# Side-chain replacements in a minibinder against a molybdopterin synthase subunit

The target is the molybdopterin synthase sulfur carrier subunit from Agaricomycotina.

Target sequence: MKPITVLYFASIRTHLGIEQESFPAPSTLSKVKAEIVSRHPDDKTKSILEGCMWSVGDEMADEDEDGDKEIKGGVVVAVIPPVSGG

Starting binder sequence: SVAARFQAQAEEVIADFPPHMREQGREVVRVMREKVREAAEEAGEEGMSAAARRRLLKMGMRALMRFHKKFRDGEEVDPVEYRAFMDELRQ

The two are predicted to dock like this:
Amino acid sequence: MKPITVLYFASIRTHLGIEQESFPAPSTLSKVKAEIVSRHPDDKTKSILEGCMWSVGDEMADEDEDGDKEIKGGVVVAVIPPVSGG
Amino acid sequence: SVAARFQAQAEEVIADFPPHMREQGREVVRVMREKVREAAEEAGEEGMSAAARRRLLKMGMRALMRFHKKFRDGEEVDPVEYRAFMDELRQ
């Protein structure tokens, strides 16, 4: 089964030093976010993720509304934090 | 503000576009900010909620992510398709 690919933008890309990362499929946005934090457990990663915008496939996603929706293999998830890291 | 945050996030996505496509990305941002301004004017004294602003601006971000996917896949954006898409956004 194809993995889920997470694309990192802006400050999260810079902080992690990677442009993308593969995750097991199927999953959900909540599980993907939790797994990112698990793999990168520093406080800055957690902080950046709380302020970001997400996309799943061709749609924008909201953690509160879309967190439990299934994400199939081969789907791309984008993490788009604001420019200012503060 | 919601609009300033959108601008910042959109610019980060646009920075990943091929150089020759970045102005098109900026046009999406301008159109969406104009739509928000127009909707806020129509809302009058009651104003436009933050949630309503976010919903409108998400339309723009979805468009930018759709373009980003095409470029990541090695595809080009057809000028005719682009113009039709922008006309739809302006509605």

All structures and binding outcomes described here come from computation, and none has been measured.

## p.Met65Glu

Binder Met65, on helix 3, rests against target Phe9 and Ile80. Replacing it with glutamate is predicted to weaken binding greatly, and the starting design stays. No reliable pose emerges, perhaps because a carboxylate is poorly suited to a hydrophobic patch with acidic target residues nearby.

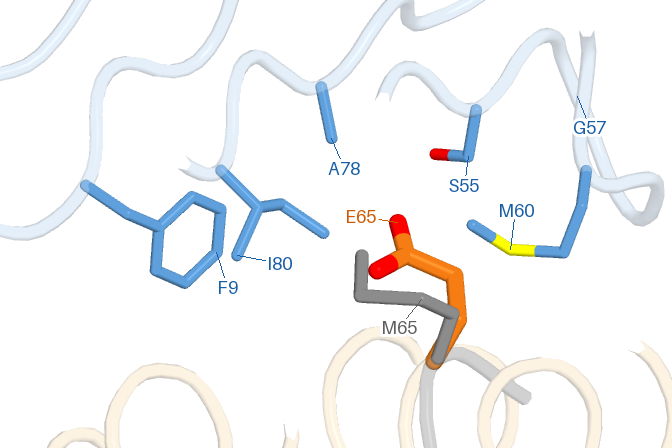
The p.Met65Glu variant is overlaid on the earlier pose, with the old side chain gray, the new one orange, and target residues including Phe9 and Ile80 blue. Here and below, any dashes link polar atoms that lie close in one sampled model; the discussion ignores those that don't recur across predictions.

## p.Met65Ile

This candidate puts isoleucine in place of the same methionine, opposite target Phe9 and Ile80. Predicted affinity falls sharply, and the binder cannot be placed with confidence. Hydrophobicity alone seems insufficient here: a short, β-branched side chain probably lacks the reach and flexibility of methionine.

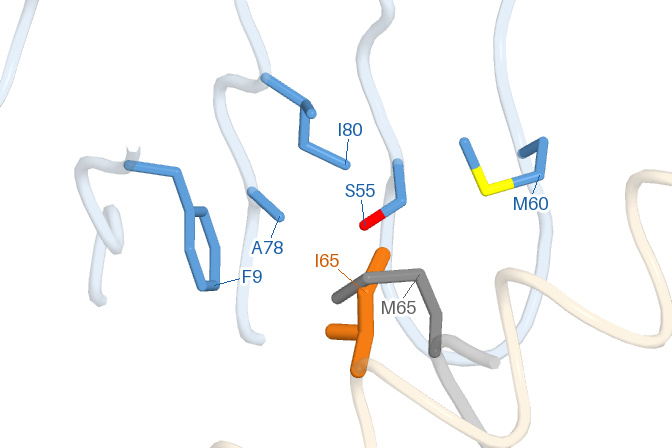
The p.Met65Ile replacement is shown with target Phe9, Ser55, Met60, Ala78 and Ile80.

## p.Lys58Ala

Binder Lys58, also on helix 3, lies against target Met60 and forms a salt bridge with target Asp62. Trimming it to alanine is strongly disfavored by the calculation, which leaves the docking uncertain. Lysine likely does double duty, packing with its methylenes and pairing with its charged tip, and a methyl group can replace neither.

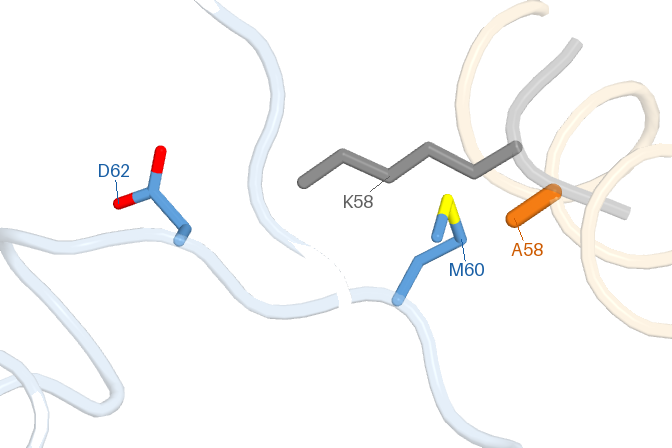
The p.Lys58Ala site appears beside target Met60 and Asp62.

## p.Arg5Val + p.Gln9Arg + p.Asp16Thr

These replacements all fall on helix 1. Binder Arg5 hydrogen-bonds to the backbone of target Gly51. Binder Gln9 contacts target Met53, Ile80, Pro81 and Pro82 and hydrogen-bonds to the Ile80 backbone, while binder Asp16 touches target Phe9 and pairs with target Arg13.

The combination is predicted to bind far more weakly and is dropped. It yields no trustworthy pose, and although disrupted polar contacts are a plausible cause, no single replacement can be blamed.

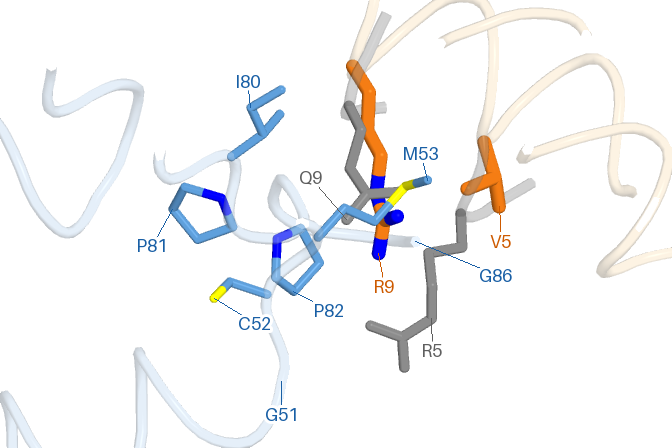
The p.Arg5Val + p.Gln9Arg replacements are drawn with target residues including Gly51, Met53, Ile80 and Pro82.

## p.Gln9Ile

Here binder Gln9 changes alone, in its seat against target Met53 and Ile80 through Pro82. Isoleucine is predicted to be very harmful. There is no dependable complex to inspect, but a branched, nonpolar side chain may fit badly so close to the target's polar backbone.

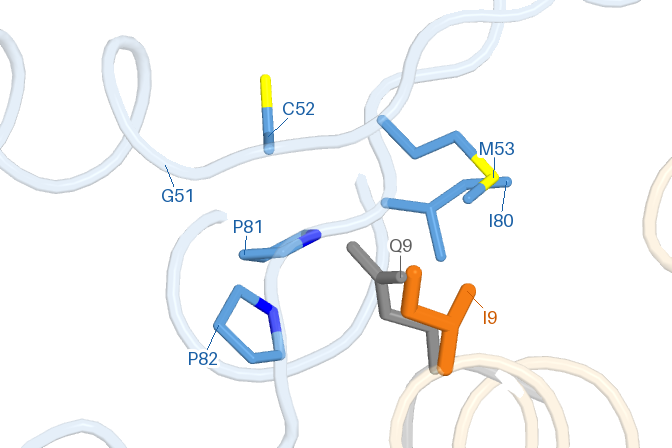
The p.Gln9Ile variant is superposed on the earlier pose near target Met53, Ile80, Pro81 and Pro82.

## p.Asp16Ser

Serine replaces binder Asp16, which leans on target Phe9 and forms a salt bridge with target Arg13. Predicted affinity falls, so the starting sequence remains the best design so far. Serine only grazes Phe9, and elsewhere binder Arg62 stops packing against target Glu59. The missing charge opposite Arg13 is the likeliest explanation.

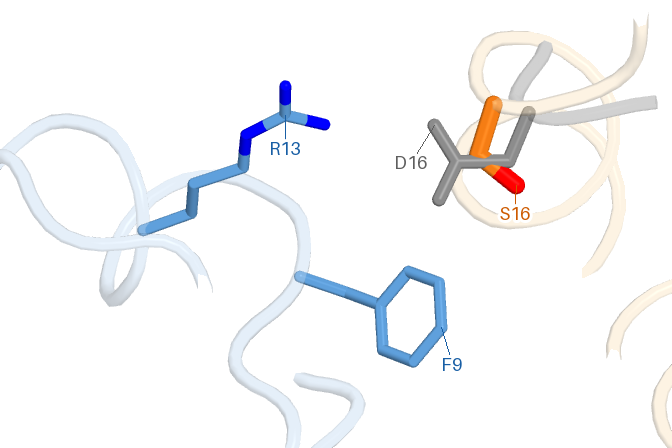
The p.Asp16Ser replacement is shown with target Phe9 and Arg13.

## p.Ala63Gly

Binder Ala63 sits on helix 3 and makes no lasting contact with the target. Glycine here is predicted to strengthen binding, and this candidate becomes the best design so far. Gly63 has no steady partner either, so the contacts do not explain the gain, though a subtle adjustment of the helix is conceivable.

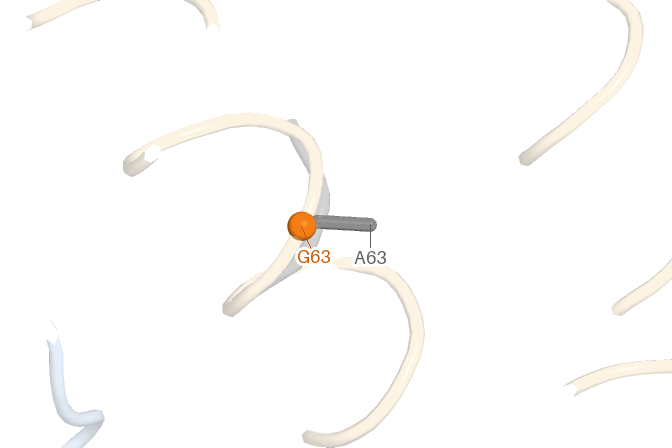
The p.Ala63Gly site has no target residue close enough to draw.

## p.Ala84Arg

Arginine replaces binder Ala84, a helix 4 residue without a regular target partner. Predicted affinity is essentially unchanged, and the replacement is not carried forward. The arginine does not engage the target either, which presumably makes its added size and charge unimportant.

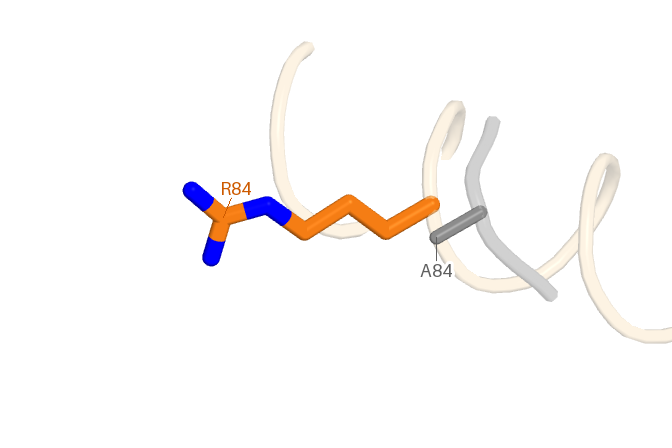
The p.Ala84Arg replacement appears with no target residue in drawing range.

## p.Val13Leu

Binder Val13, on helix 1, nestles against target Phe9 and Ile80, and leucine lengthens it by one carbon. The calculation strongly disfavors the change, so valine stays. No convincing pose is found, suggesting that there is little room for a larger or differently branched side chain.

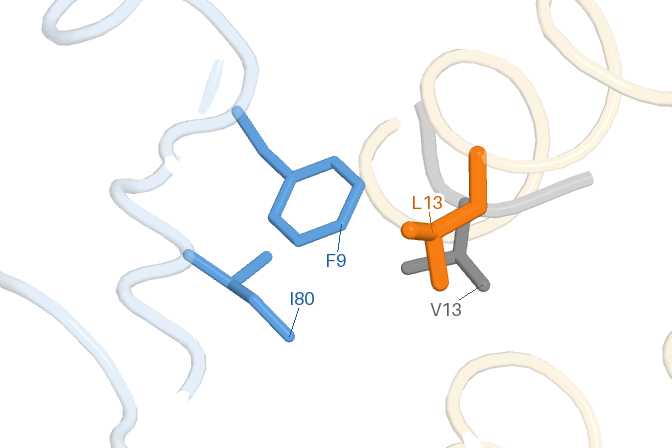
The p.Val13Leu replacement is drawn with target Phe9 and Ile80.

## p.Arg5Gln + p.Gln9Ser + p.Met65Arg

In the best design so far, binder Arg5 rests on target Pro82. Binder Gln9 retains its packing and its hydrogen bond to the backbone of target Ile80, and binder Met65 covers target Phe9 and Ile80. Together, the replacements are predicted to strengthen binding greatly, and all are carried forward.

Binder Arg65 lies along target Ser55, Ala78 and Ile80 and hydrogen-bonds to Ser55. Binder Gln5 merely brushes target Val83, and binder Ser9 lightly touches target Met53, Ile80, Pro81 and Val83. Binder Asp16 gains packing against target Phe9, a hydrogen bond to the backbone of target Ala10, and another from its own backbone to target Arg13. Meanwhile, binder Glu12, Val13 and Arg62 lose packing against target Ala10, Ile80 and Glu59, respectively.

Arginine may suit position 65 because it keeps a long, flexible stem for the hydrophobic patch and adds a hydrogen-bond donor. None of these replacements is tested alone, however, so the credit belongs to the set.

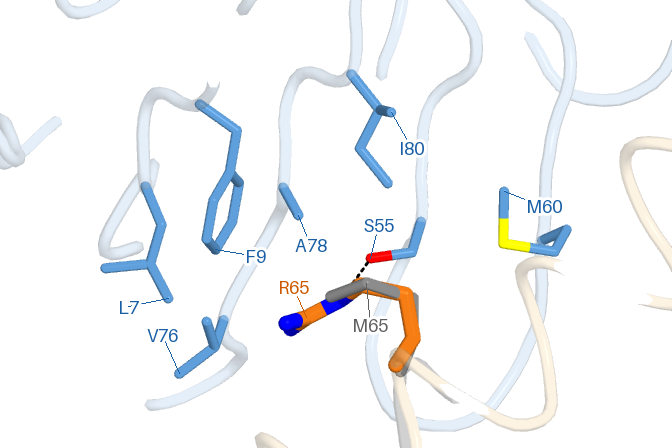
The p.Met65Arg replacement is shown among target residues including Phe9, Ser55, Ala78 and Ile80.

## p.Leu57Ile

Binder Leu57, on helix 3, makes only glancing contact with target Met53. With isoleucine there, the candidate is predicted to bind much more weakly and is set aside. Its pose is unresolved, and so faint a contact hardly explains the loss. β-branching might disturb the helix or the binder's own packing.

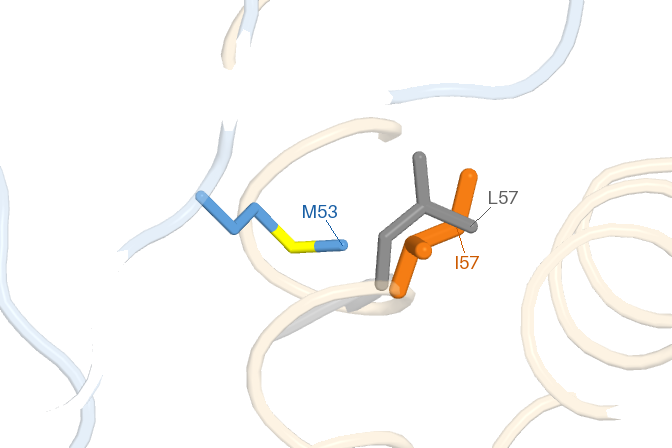
The p.Leu57Ile variant is laid over the earlier pose beside target Met53.

## p.Tyr82Phe

This replacement removes the hydroxyl from binder Tyr82, on helix 4, which has no persistent target contact. It is predicted to be harmless but brings no clear gain, and tyrosine is retained. Phenylalanine likewise stays out of the interface, so the hydroxyl appears dispensable.

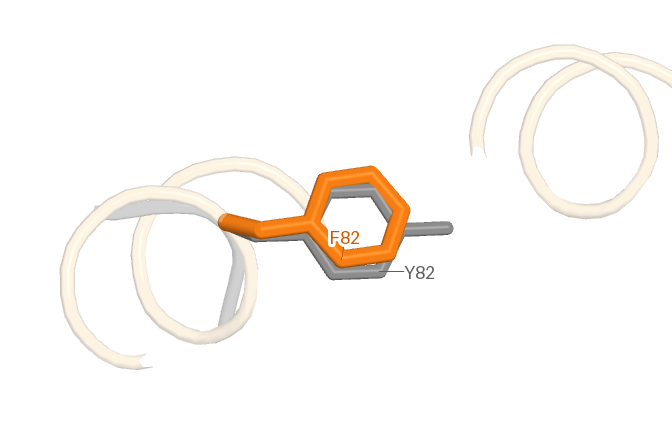
The p.Tyr82Phe site is shown without target residues, as none is near enough.

## p.Lys69Leu

Binder Lys69, on helix 3, lies against target Gly57 and Asp58 and forms a salt bridge with the latter. With leucine in its place, predicted affinity rises, making this the best design so far.

Leu69 keeps the packing against both residues and adds target Val76, while binder Glu12 regains its contact with target Ala10. The extra hydrophobic burial probably outweighs the salt bridge, since ion pairs exposed to water often contribute little.

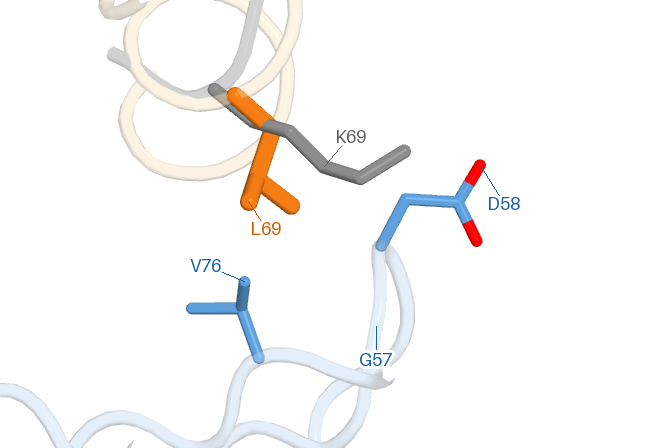
The p.Lys69Leu replacement is drawn with target Gly57, Asp58 and Val76.

## p.Gln5Asn

Binder Gln5 now skims Gly85 and Gly86 at the target's C-terminus, and asparagine shortens it by one methylene. The change is predicted to be very harmful and is not kept. No reliable pose results, which such light contacts do not account for. Asparagine's lower helix propensity may play a part.

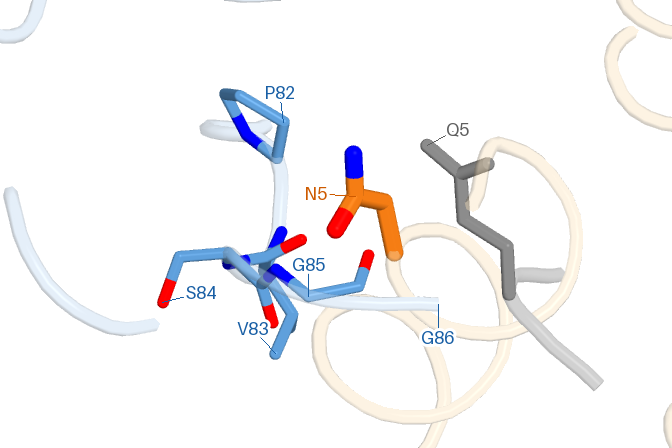
The p.Gln5Asn variant is overlaid on the earlier pose alongside target Pro82 through Gly86.

## p.Arg62Phe

Binder Arg62, on helix 3, hydrogen-bonds to the backbone of target Asp58, pairs with target Glu59 and rests on target Met60. Phenylalanine is predicted to weaken binding severely, so arginine stays.

The ring keeps only the Met60 contact, and binder Leu69 loses its packing against target Gly57. This acidic stretch seems to need the positive charge and hydrogen-bond donors that a phenyl ring lacks.

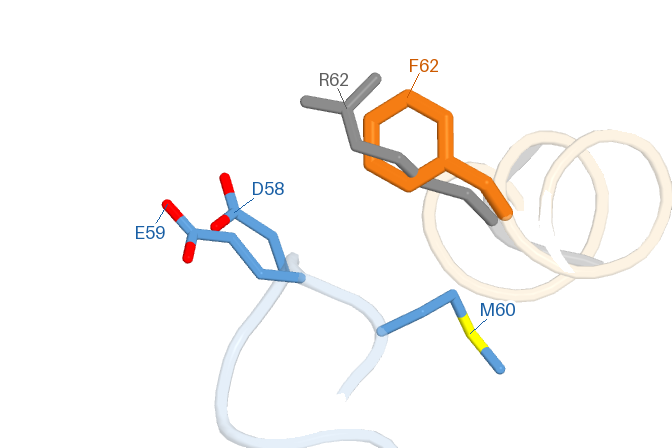
The p.Arg62Phe replacement appears with target Asp58, Glu59 and Met60.

## p.Ala8Gly + p.Val13Ala + p.Arg54Ala

On helix 1, binder Ala8 touches target Val83 and binder Val13 touches target Phe9. On helix 3, binder Arg54 hydrogen-bonds to the backbone of target Cys52 and forms a salt bridge with target Asp62.

Predicted affinity falls steeply when all three are shortened, and the candidate is discarded. The model cannot place it confidently. Stripping contacts from both helices is the probable cause, but the individual costs cannot be separated.

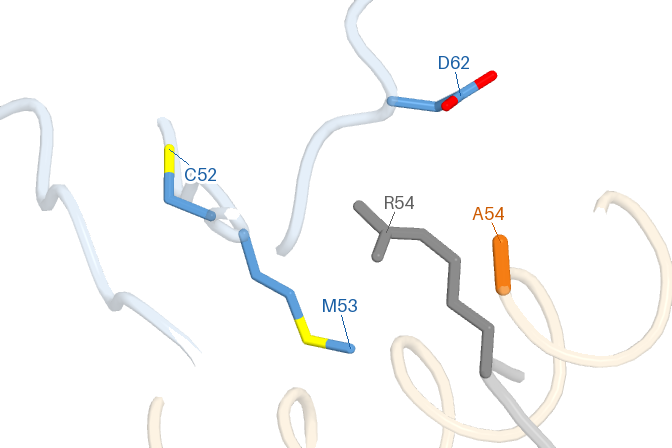
The p.Arg54Ala replacement is shown with target Cys52, Met53 and Asp62.

## p.Gln5Arg + p.Asp16Asn + p.Arg72Leu

Binder Gln5 brushes the target's terminal glycines, and binder Arg72, in a loop, grazes target Leu7, Gln20 and Val76. Binder Asp16 is more closely engaged, contacting target Phe9, Ala10 and Arg13, with a salt bridge to the arginine. This set is heavily disfavored by the calculation and is not adopted.

Binder Arg5 lightly touches target Pro82 and Val83, and binder Leu72 just reaches target Leu7. Binder Asn16 still lies against target Phe9 and Arg13 and hydrogen-bonds to Arg13 and the backbone of target Tyr8, but the salt bridge is gone. Binder Glu12, Phe17 and Arg62 also lose packing against target Val83, Phe9 and Met60, respectively. A cost for neutralizing position 16 would agree with p.Asp16Ser, though the other replacements may contribute.

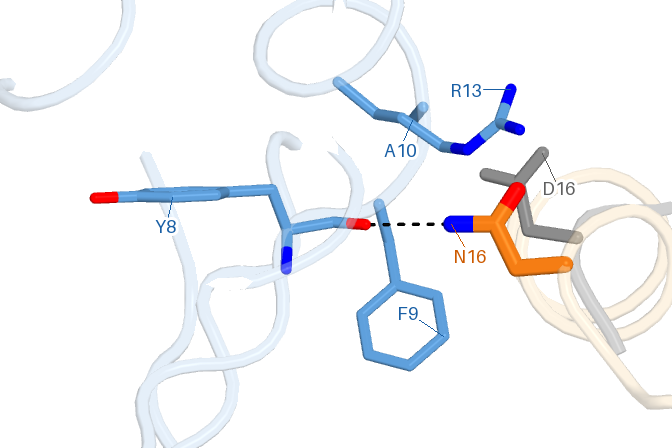
The p.Asp16Asn replacement is drawn with target Tyr8, Phe9, Ala10 and Arg13.

## p.Arg65Trp

Binder Arg65 stretches across target Phe9, Ser55, Ala78 and Ile80, with a hydrogen bond to Ser55. The tryptophan candidate is predicted to bind far more weakly, and arginine is kept.

Trp65 contacts target Leu7, Phe9, Ser55 and Ala78 and hydrogen-bonds to Ser55 and the backbone of target Gly57, but it loses Ile80. These reasonable-looking contacts do not readily explain so large a drop. Taken with the glutamate and isoleucine results, the outcome suggests a preference for a long, flexible side chain without negative charge.

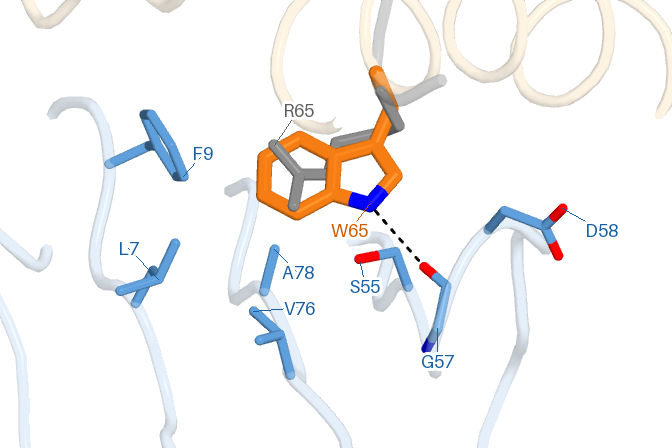
The p.Arg65Trp replacement is shown among target residues including Leu7, Phe9, Ser55, Gly57 and Ala78.

## The resulting design: p.Arg5Gln + p.Gln9Ser + p.Ala63Gly + p.Met65Arg + p.Lys69Leu

The best design overall has a confidently modelled interface and is predicted to bind much more tightly than the starting binder.

Final binder sequence: SVAAQFQASAEEVIADFPPHMREQGREVVRVMREKVREAAEEAGEEGMSAAARRRLLKMGMRGLRRFHLKFRDGEEVDPVEYRAFMDELRQ

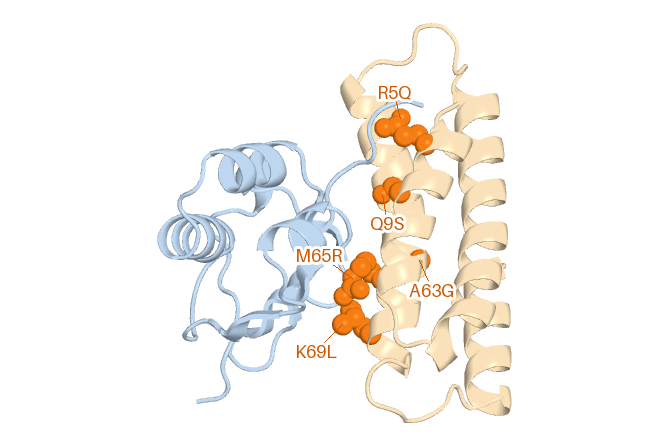
The whole final complex shows the target in pale blue and the binder in pale orange, with side chains that differ from the start as orange spheres.

## What the predictions favor against this target

On binder helix 3, the predictions favor long, basic side chains facing the target's acidic residues: Arg54 and Lys58 toward target Asp62, and Arg62 toward target Glu59. Binder Met61, never varied, packs against target Met53, Met60 and Ile80. Position 65 appears to need reach and flexibility, which arginine supplies along with a hydrogen bond to target Ser55. At position 69, a leucine reaching target Val76 is preferred to a salt-bridging lysine.

On and just after binder helix 1, the favored design sets Val13 and Phe17 against target Phe9, Ala8 and Glu12 against target Val83, and an acidic Asp16 opposite target Arg13. Binder Gln5 and Ser9 are favored over the starting residues as part of a set with Arg65, and Gly63 is favored for reasons the contacts do not reveal.

The calculations argue against removing the charge at binder positions 16, 58 or 62, enlarging Val13 to leucine, or placing an acidic, β-branched or bulky aromatic residue at 65. They also disfavor isoleucine at 9 or 57 and asparagine at 5, so even a conservative replacement at a lightly contacting position can carry a large predicted cost.